Mutations in a nanobody designed against TssJ

A binder at this site has to cover exposed hydrophobic side chains while also satisfying the backbone groups of a strand and the polar residues of nearby loops. The target is the type VI secretion system lipoprotein TssJ from the Bacteroidota/Chlorobiota group, and the binder is a 119-residue nanobody. All structures and outcomes here come from computational prediction, and real binding may differ.

Target sequence: MKKNIHYILIFSFLIFFIEGCDEGISPEEEPLVAEAHGIEGTLYFTNWPPADSVIDLRLVAFLNYPPVDIISEVLQGRAKYTDKLPYGVDSINFTLILNPLPADTIRCIAVGQQFGNNIQEDWRLVGVYYTPGDSSFPGRVFIPPDSIVGGINIKVDYKKLPPQP

Starting nanobody: QVQLVESGGGLVQAGGSLRLSCAASGSISSDYFMGWYRQAPGKQRELVAAISDNGNTYYADSVKGRFTISRDNAKNTVYLQMNSLKPGDTAVYYCNLKYLGSSDGPQYWGQGTQVTVSS

Predicted structure:
């Protein structure tokens, strides 16, 4: 039996065999909104630079590593990102939903900052996720279907920026 | 809503040139890229060139030096000048506009225009 599936056939459910019984035929398109696919965690910030140097700030999930650059990966569909993050907070919880994304591996999760007015050139990474216990390489995160992987915590210390790829 | 209308495709011999145009209409705000993607038969769609609302440009390595993207802000139109065309440039070329405010934010596509480069 597969679970499955919402809007597509609004009659949903009715059913004769679908509705009548149990489950011989289910609607093909289960609305994926019933299940979320993504990552979540907490960002911690210390040593903020002046506010006017933080023009934009995002958590970014790269599907390719090393990235060519943030904007190029975005335009090529190889990076997903949150809405703009607030300046000046000590911490913030985030959720990044990646629907529709086949079950796959995020190869680098980072916080990116736009520090100048050239949107193509003026980005840097200010924090990188590492698997607990291993800071030798950016943490890769496999996301199973219909799952949100938690515990993606990043410490952003503006006095200790990560190596830039 | 944004609508994109492409023109300028066609058949050309290798070494020739074409100029594609893409006119955008509707409610267009700021912080976006417009550009061109192409898709050859049996291949994935690939980014060719893009230009931001502020004029910053990107080119795929395979077209650098041969293609030039430009824009006319007064007409909300982007152009792709394609010089020194090769048979490998044969594809359907799609205009695109993508807002950068949200990862899943609005993205718009044109209908595509065929470019065929004969050897």
């Amino acid at each position: 039996m597969k679970k499955n599936i919402h809007y597509i056939l609004i009659f949903s459910f009715l059913i004769f065999f679908i509705e009548g019984c149990d489950e011989g035929i289910s609607p093909e398109e289960e609305p994926l909104v019933a299940e979320a696919h993504g990552i979540e965690g907490t960002l911690y910030f210390t040593n903020w630079p002046p506010a006017d140097s933080v023009i934009d700030l995002r958590l970014v999930a790269f599907l390719n590593y090393p990235p060519v650059d943030i904007i190029s990966e975005v335009l090529q569909g190889r990076a997903k990102y949150t809405d703009k993050l607030p300046y000046g907070v000590d911490s913030i919880n985030f959720t990044l939903i990646l629907n529709p994304l086949p079950a796959d591996t995020i190869r680098c999760i980072a916080v990116g900052q736009q520090f100048g007015n050239n949107i193509q050139e003026d980005w840097r990474l200010v924090g990188v996720y590492y698997t607990p216990g291993d800071s030798s390489f950016p943490g890769r995160v496999f996301i199973p279907p219909d799952s949100i992987v938690g515990g993606i915590n990043i410490k952003v210390d503006y006095k200790k920026l990560p190596p830039q790829p | 809503q944004v609508q994109l209308v492409e023109s300028g495709g066609g058949l050309v011999q290798a070494g020739g040139s074409l100029r594609l145009s893409c006119a955008a209409s509707g409610s267009i705000s700021s912080d976006y890229f417009m550009g061109w993607y192409r898709q050859a038969p049996g291949k994935q769609r690939e980014l060719v060139a893009a230009i931001s609302d502020n004029g910053n440009t990107y080119y795929a390595d395979s077209v650098k030096g041969r293609f030039t993207i430009s824009r006319d802000n007064a007409k909300n139109t982007v152009y792709l000048q394609m010089n020194s065309l090769k048979p490998g440039d044969t594809a359907v070329y799609y205009c695109n506009l993508k807002y950068l405010g949200s990862s899943d934010g609005p993205q718009y596509w044109g209908q595509g225009t065929q470019v065929t480069v004969s050897s």

Numbering is sequential along each chain rather than by an antibody scheme. Initially, binder F33 rests against target I71, L75 and I119, while framework residues Y37 and L47 also meet L75, which lies in a helix. In CDR2, binder N56 hydrogen-bonds to target N118. CDR3 residues 100 to 103 form hydrogen bonds with the backbone or side chains of target R58, Y81 and D83. Each design makes one mutation in the running best, beginning with this nanobody.

Design 1. A to K at position 50, in CDR2, makes predicted binding far weaker. The alanine only grazes target L75, and with lysine the model finds no reliable placement for the binder. A long, charged side chain probably cannot be accommodated beside this hydrophobic residue.

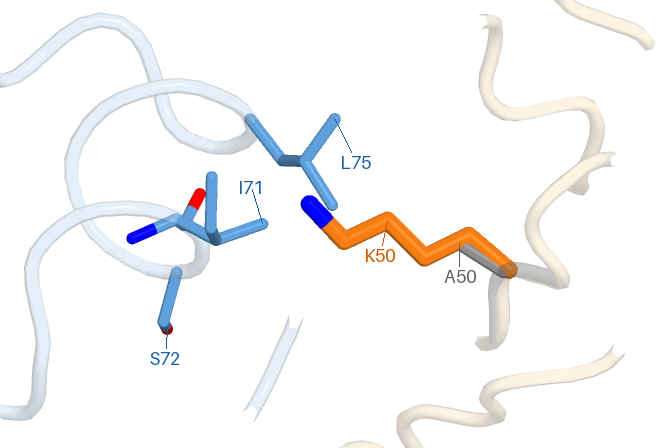
A to K at position 50, laid onto the earlier pose near target I71, S72 and L75, with the old side chain gray, the new one orange and target residues blue. Throughout, dashed lines are the polar contacts of just the one model drawn; the text follows the consensus of the predictions, so the two can differ.

Design 2. Y to D at position 99, in CDR3, comes out behind in the prediction. Both residues make only marginal contact with target Y81, so the contacts do not explain the loss. The tyrosine may help to hold the binder's own loop in shape.

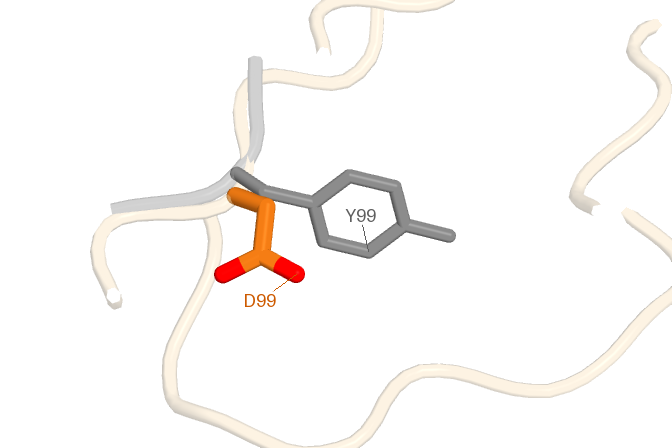
Y to D at position 99, with no target residue close enough to draw.

Design 3. K to F at position 98, in CDR3, gives a poorer predicted binder. Lysine skims target V74 and Y81, whereas phenylalanine packs against V74. Binder L100 reaches target I119, and S103 gains contacts with target T82 and D83, but S102 loses its hydrogen bond to D83. The added packing may come at the cost of a less favorable loop arrangement.

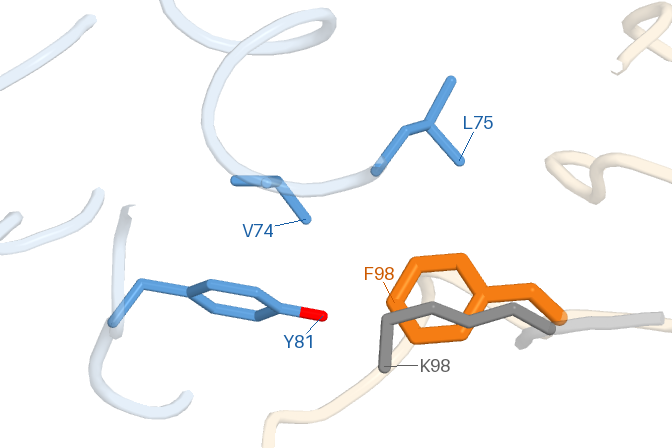
K to F at position 98, beside target V74, L75 and Y81.

Design 4. N to S at position 56, in CDR2, is predicted to boost binding. Serine keeps the hydrogen bond to target N118, although binder S102 loses its bond to target D83. No new contact accounts for the gain, but the shorter polar side chain may fit more easily against the target loop. This design becomes the running best.

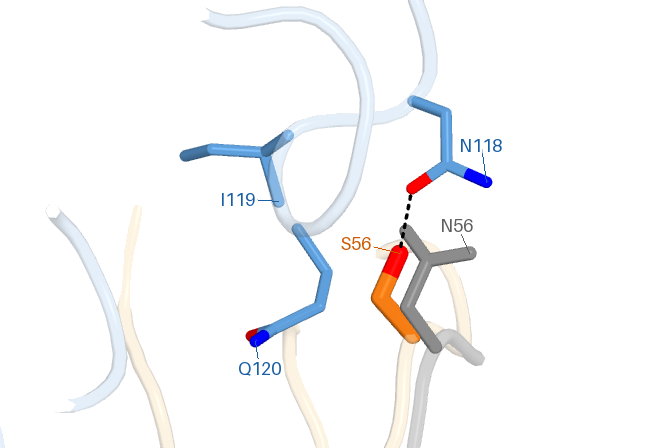
N to S at position 56, beside target N118, I119 and Q120.

Design 5. With S to L at position 56, predicted binding is weaker. Leucine lies against target N118 and I119, and binder Y58 gains contact with target L75, but the hydrogen bond to N118 disappears. Nonpolar packing seems an inadequate replacement for that bond, and serine stays.

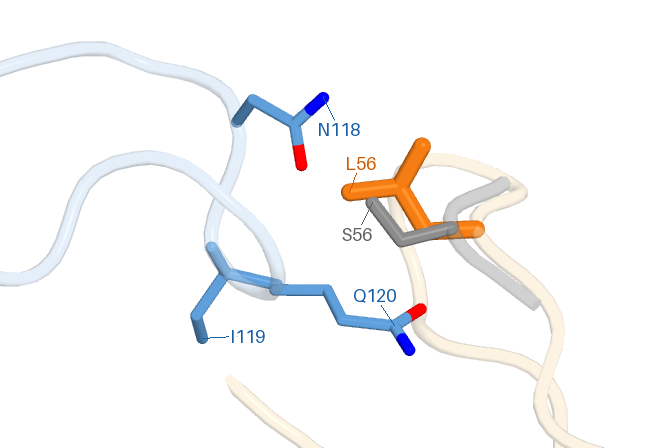
S to L at position 56, beside target N118, I119 and Q120.

Design 6. S to R at position 103, in CDR3, is predicted to diminish binding sharply. Serine sits against target K80 and Y81 and hydrogen-bonds to the Y81 backbone. The arginine design yields no dependable complex, plausibly because it puts a large positive side chain against the strand and close to K80.

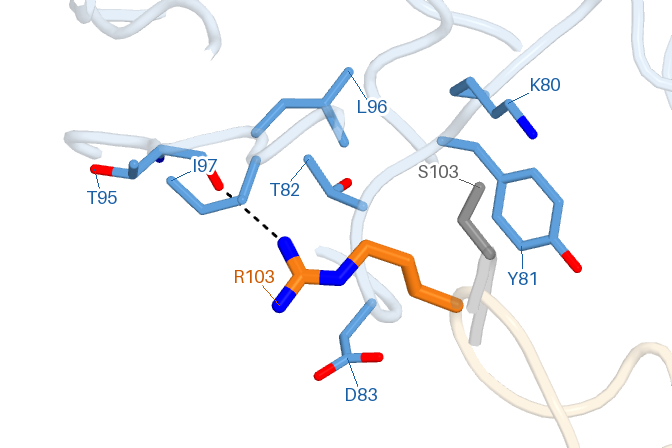
S to R at position 103, with target K80, Y81, T82, D83, T95, L96 and I97.

Design 7. S to K at position 102, in CDR3, leaves predicted binding about the same. The backbone hydrogen bond to target Y81 persists, and lysine adds a salt bridge to target D83. An exposed charge pair may gain little over the separately hydrated groups. The mutation is not carried forward.

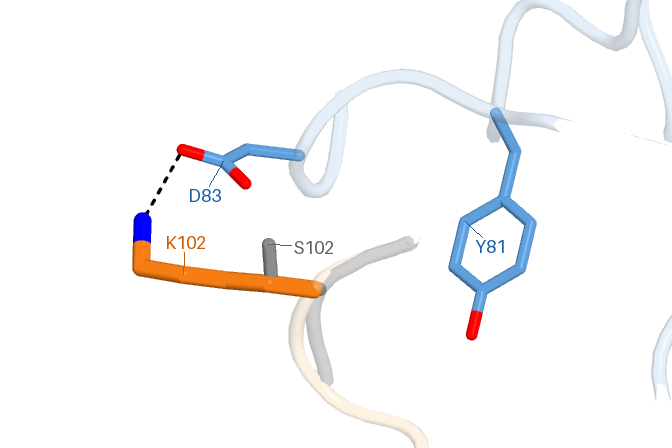
S to K at position 102, beside target Y81 and D83.

Design 8. S to A at position 103 comes out far behind in the prediction. Alanine touches target Y81 and T82 and forms a backbone hydrogen bond to D83, but lacks the hydroxyl that binds the Y81 backbone. Binder Y58 gains contact with target L75, while S56 loses its bond to N118. Since alanine adds no bulk, the result suggests that the hydroxyl itself matters.

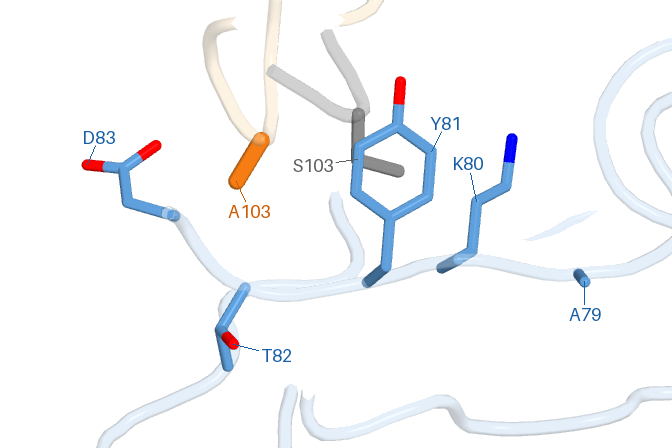
S to A at position 103, with target A79, K80, Y81, T82 and D83.

Design 9. Y to K at position 99 gives a much poorer predicted binder. Contact with target Y81 remains marginal, and binder L100 even gains a backbone hydrogen bond to target R58, so the interface offers no clear cause. Both charges fare worse than tyrosine here, consistent with a role for the ring within the nanobody.

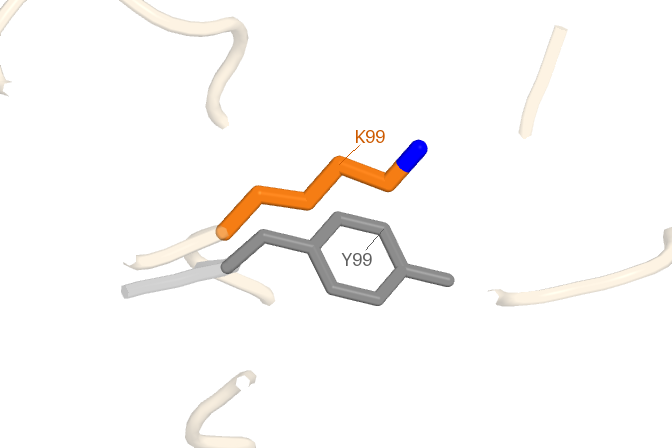
Y to K at position 99, with no target residue near enough to show.

Design 10. S to L at position 102 is predicted to diminish binding. Leucine packs against target D83, the backbone hydrogen bond to Y81 is lost, and the binder shifts, also breaking the bond between its S56 and target N118. A nonpolar side chain is probably a poor neighbor for the aspartate.

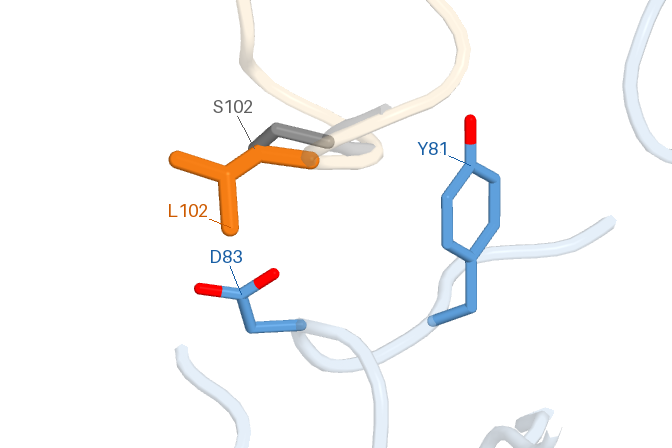
S to L at position 102, beside target Y81 and D83.

Design 11. F to H at position 33, in CDR1, weakens predicted binding. Histidine touches the same target residues as phenylalanine: I71, L75 and I119. The difference is therefore likely to be chemical, since a polar ring gives up water without finding hydrogen-bond partners among these aliphatic side chains.

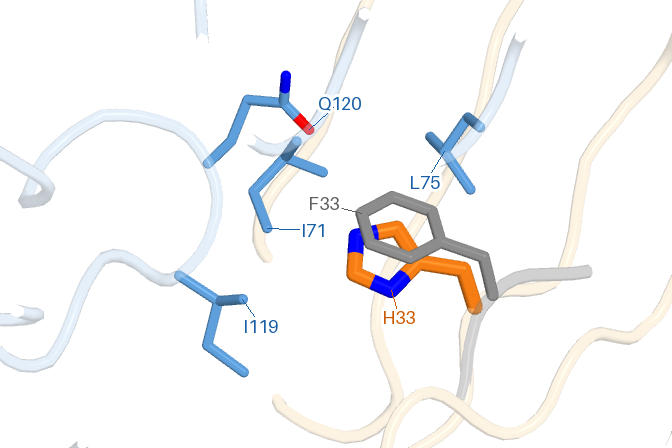
F to H at position 33, with target I71, L75, I119 and Q120.

Design 12. After S to F at position 103, predicted binding is far weaker. The model cannot place this binder with confidence. Together with the arginine and alanine designs, this suggests that the position needs both small size and a group able to hydrogen-bond to the backbone of target Y81.

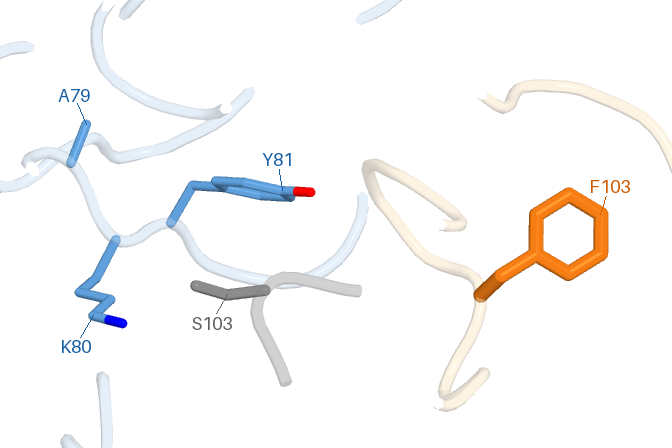
S to F at position 103, laid onto the earlier pose near target A79, K80 and Y81.

Design 13. Y to H at position 58, in CDR2, comes out roughly level in the prediction. Tyrosine rests on target S72, and histidine extends that contact to L75 and Q120. Touching more of the target brings no evident benefit, perhaps because the ring is polar and the surface partly hydrophobic. Tyrosine is retained.

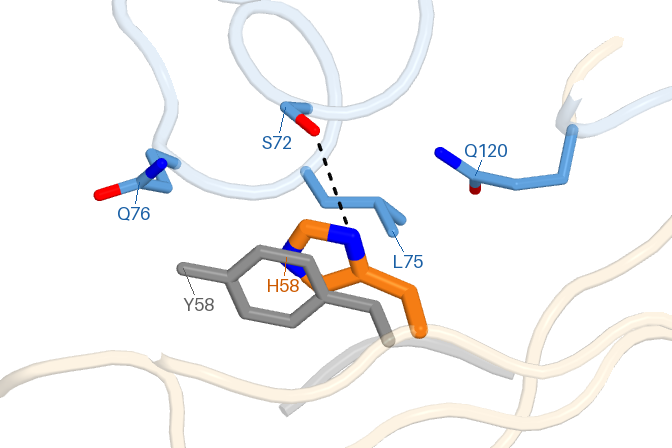
Y to H at position 58, with target S72, L75, Q76 and Q120.

Design 14. F to L at position 33 gives a better predicted binder. Leucine keeps the contact with target L75 but gives up I71 and I119. Meanwhile, binder S56 exchanges its bond to target N118 for hydrogen bonds to the backbone of N117 and I119, and packs against I119. A smaller side chain that remains nonpolar may let CDR2 settle against this loop. The running best now carries L33 and S56.

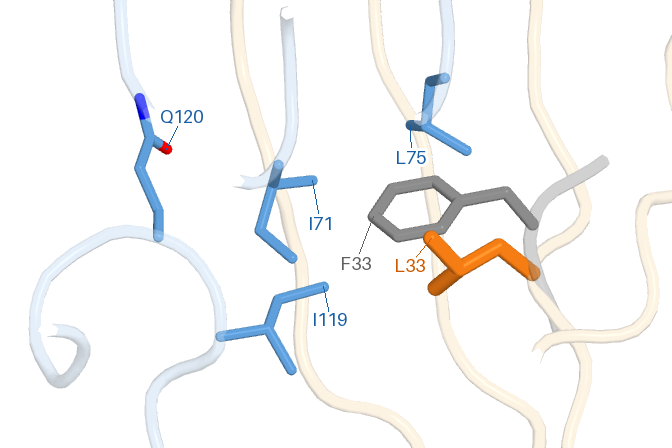
F to L at position 33, with target I71, L75, I119 and Q120.

Design 15. S to L at position 102, now in the L33 background, again comes out behind in the prediction. This time the backbone hydrogen bond to target Y81 survives, and binder D104 gains a salt bridge to target K80. These contacts do not explain the loss, but its recurrence suggests that the position prefers polar side chains such as serine or lysine.

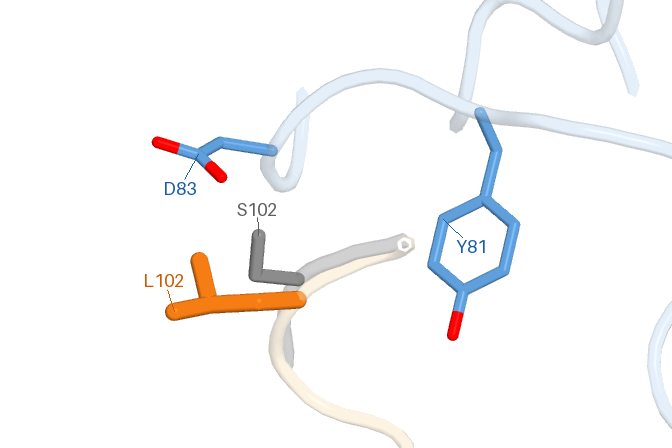
S to L at position 102, shown with target Y81 and D83.

Design 16. S to F at position 56 is predicted to diminish binding greatly. The ring packs against target N118 and I119 but cannot supply the hydrogen bonds to the N117 and I119 backbone. Binder L47 also loses contact with target Q76, and Y58 with I71. As with leucine, polar bonding is sacrificed, and the larger ring may disturb neighboring contacts as well.

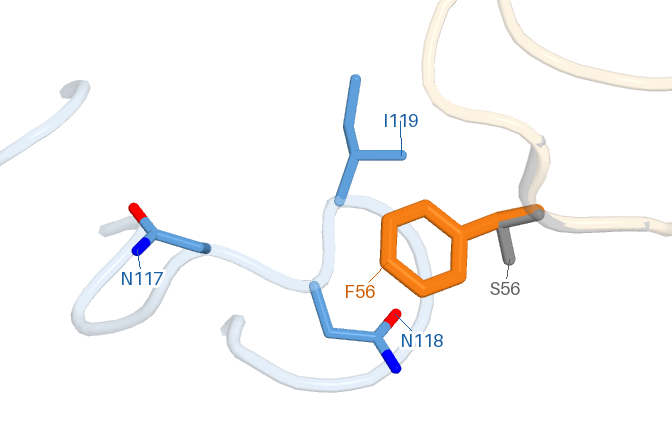
S to F at position 56, with the old binder laid onto the new pose near target N117, N118 and I119.

Design 17. Y to L at position 58 comes out ahead in the prediction. In the running best, tyrosine hydrogen-bonds to target D69 and touches D69, I71, S72 and Q120. Leucine drops the D69 and S72 contacts and packs against I71, I119 and Q120, while binder L33 gains contact with I119. Better hydrophobic fit appears to outweigh the lost hydrogen bond, and the mutation is kept.

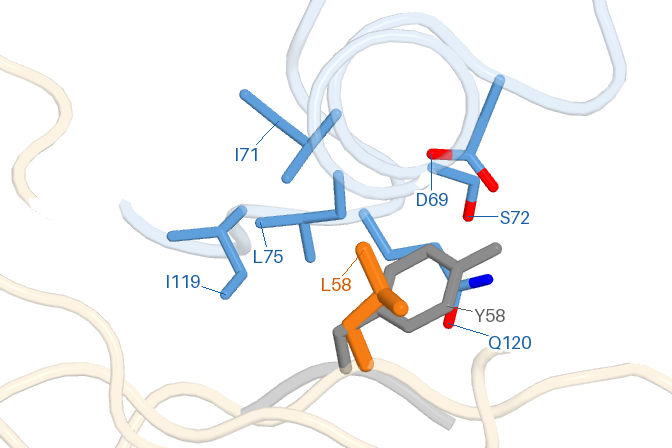
Y to L at position 58, with target D69, I71, S72, L75, I119 and Q120.

Design 17 is the best overall, combining F to L at position 33, N to S at position 56 and Y to L at position 58. Its predicted binding is far stronger than that of the starting nanobody, and its interface is modelled with confidence.

Final nanobody: QVQLVESGGGLVQAGGSLRLSCAASGSISSDYLMGWYRQAPGKQRELVAAISDNGSTLYADSVKGRFTISRDNAKNTVYLQMNSLKPGDTAVYYCNLKYLGSSDGPQYWGQGTQVTVSS

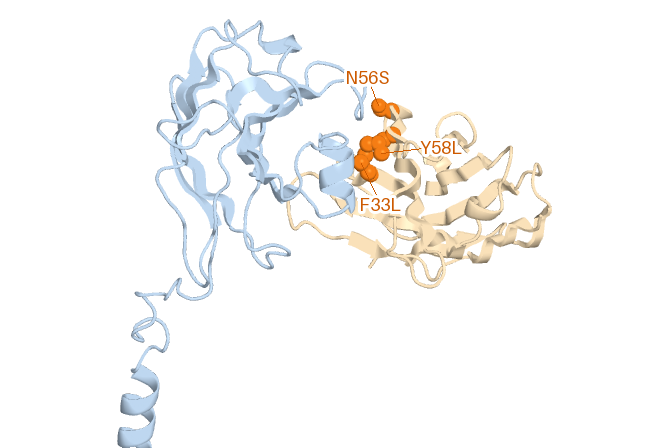
The final complex, with the target pale blue, the binder pale orange and the side chains that differ from the start as orange spheres.

For this target, the predictions favor leucines at binder positions 33 and 58, which together cover target I71, L75 and I119. Between these positions, they favor a small hydrogen-bonding residue at 56, where serine engages the backbone of target N117 and I119. Binder Y37, L47 and Y59 add contacts with the target helix and Q120, although they are not varied here.

Along the target strands, the favored CDR3 keeps backbone hydrogen bonds from L100 and S102 to target Y81 and from G101 to target R58, with D104 paired to target K80. Serine is strongly preferred at 103, and position 102 appears best kept polar. The predictions disfavor lysine at 50, histidine at 33, phenylalanine at 98, either charge in place of Y99, hydrophobic bulk at 56 or 102, and removing the hydroxyl or adding bulk at 103.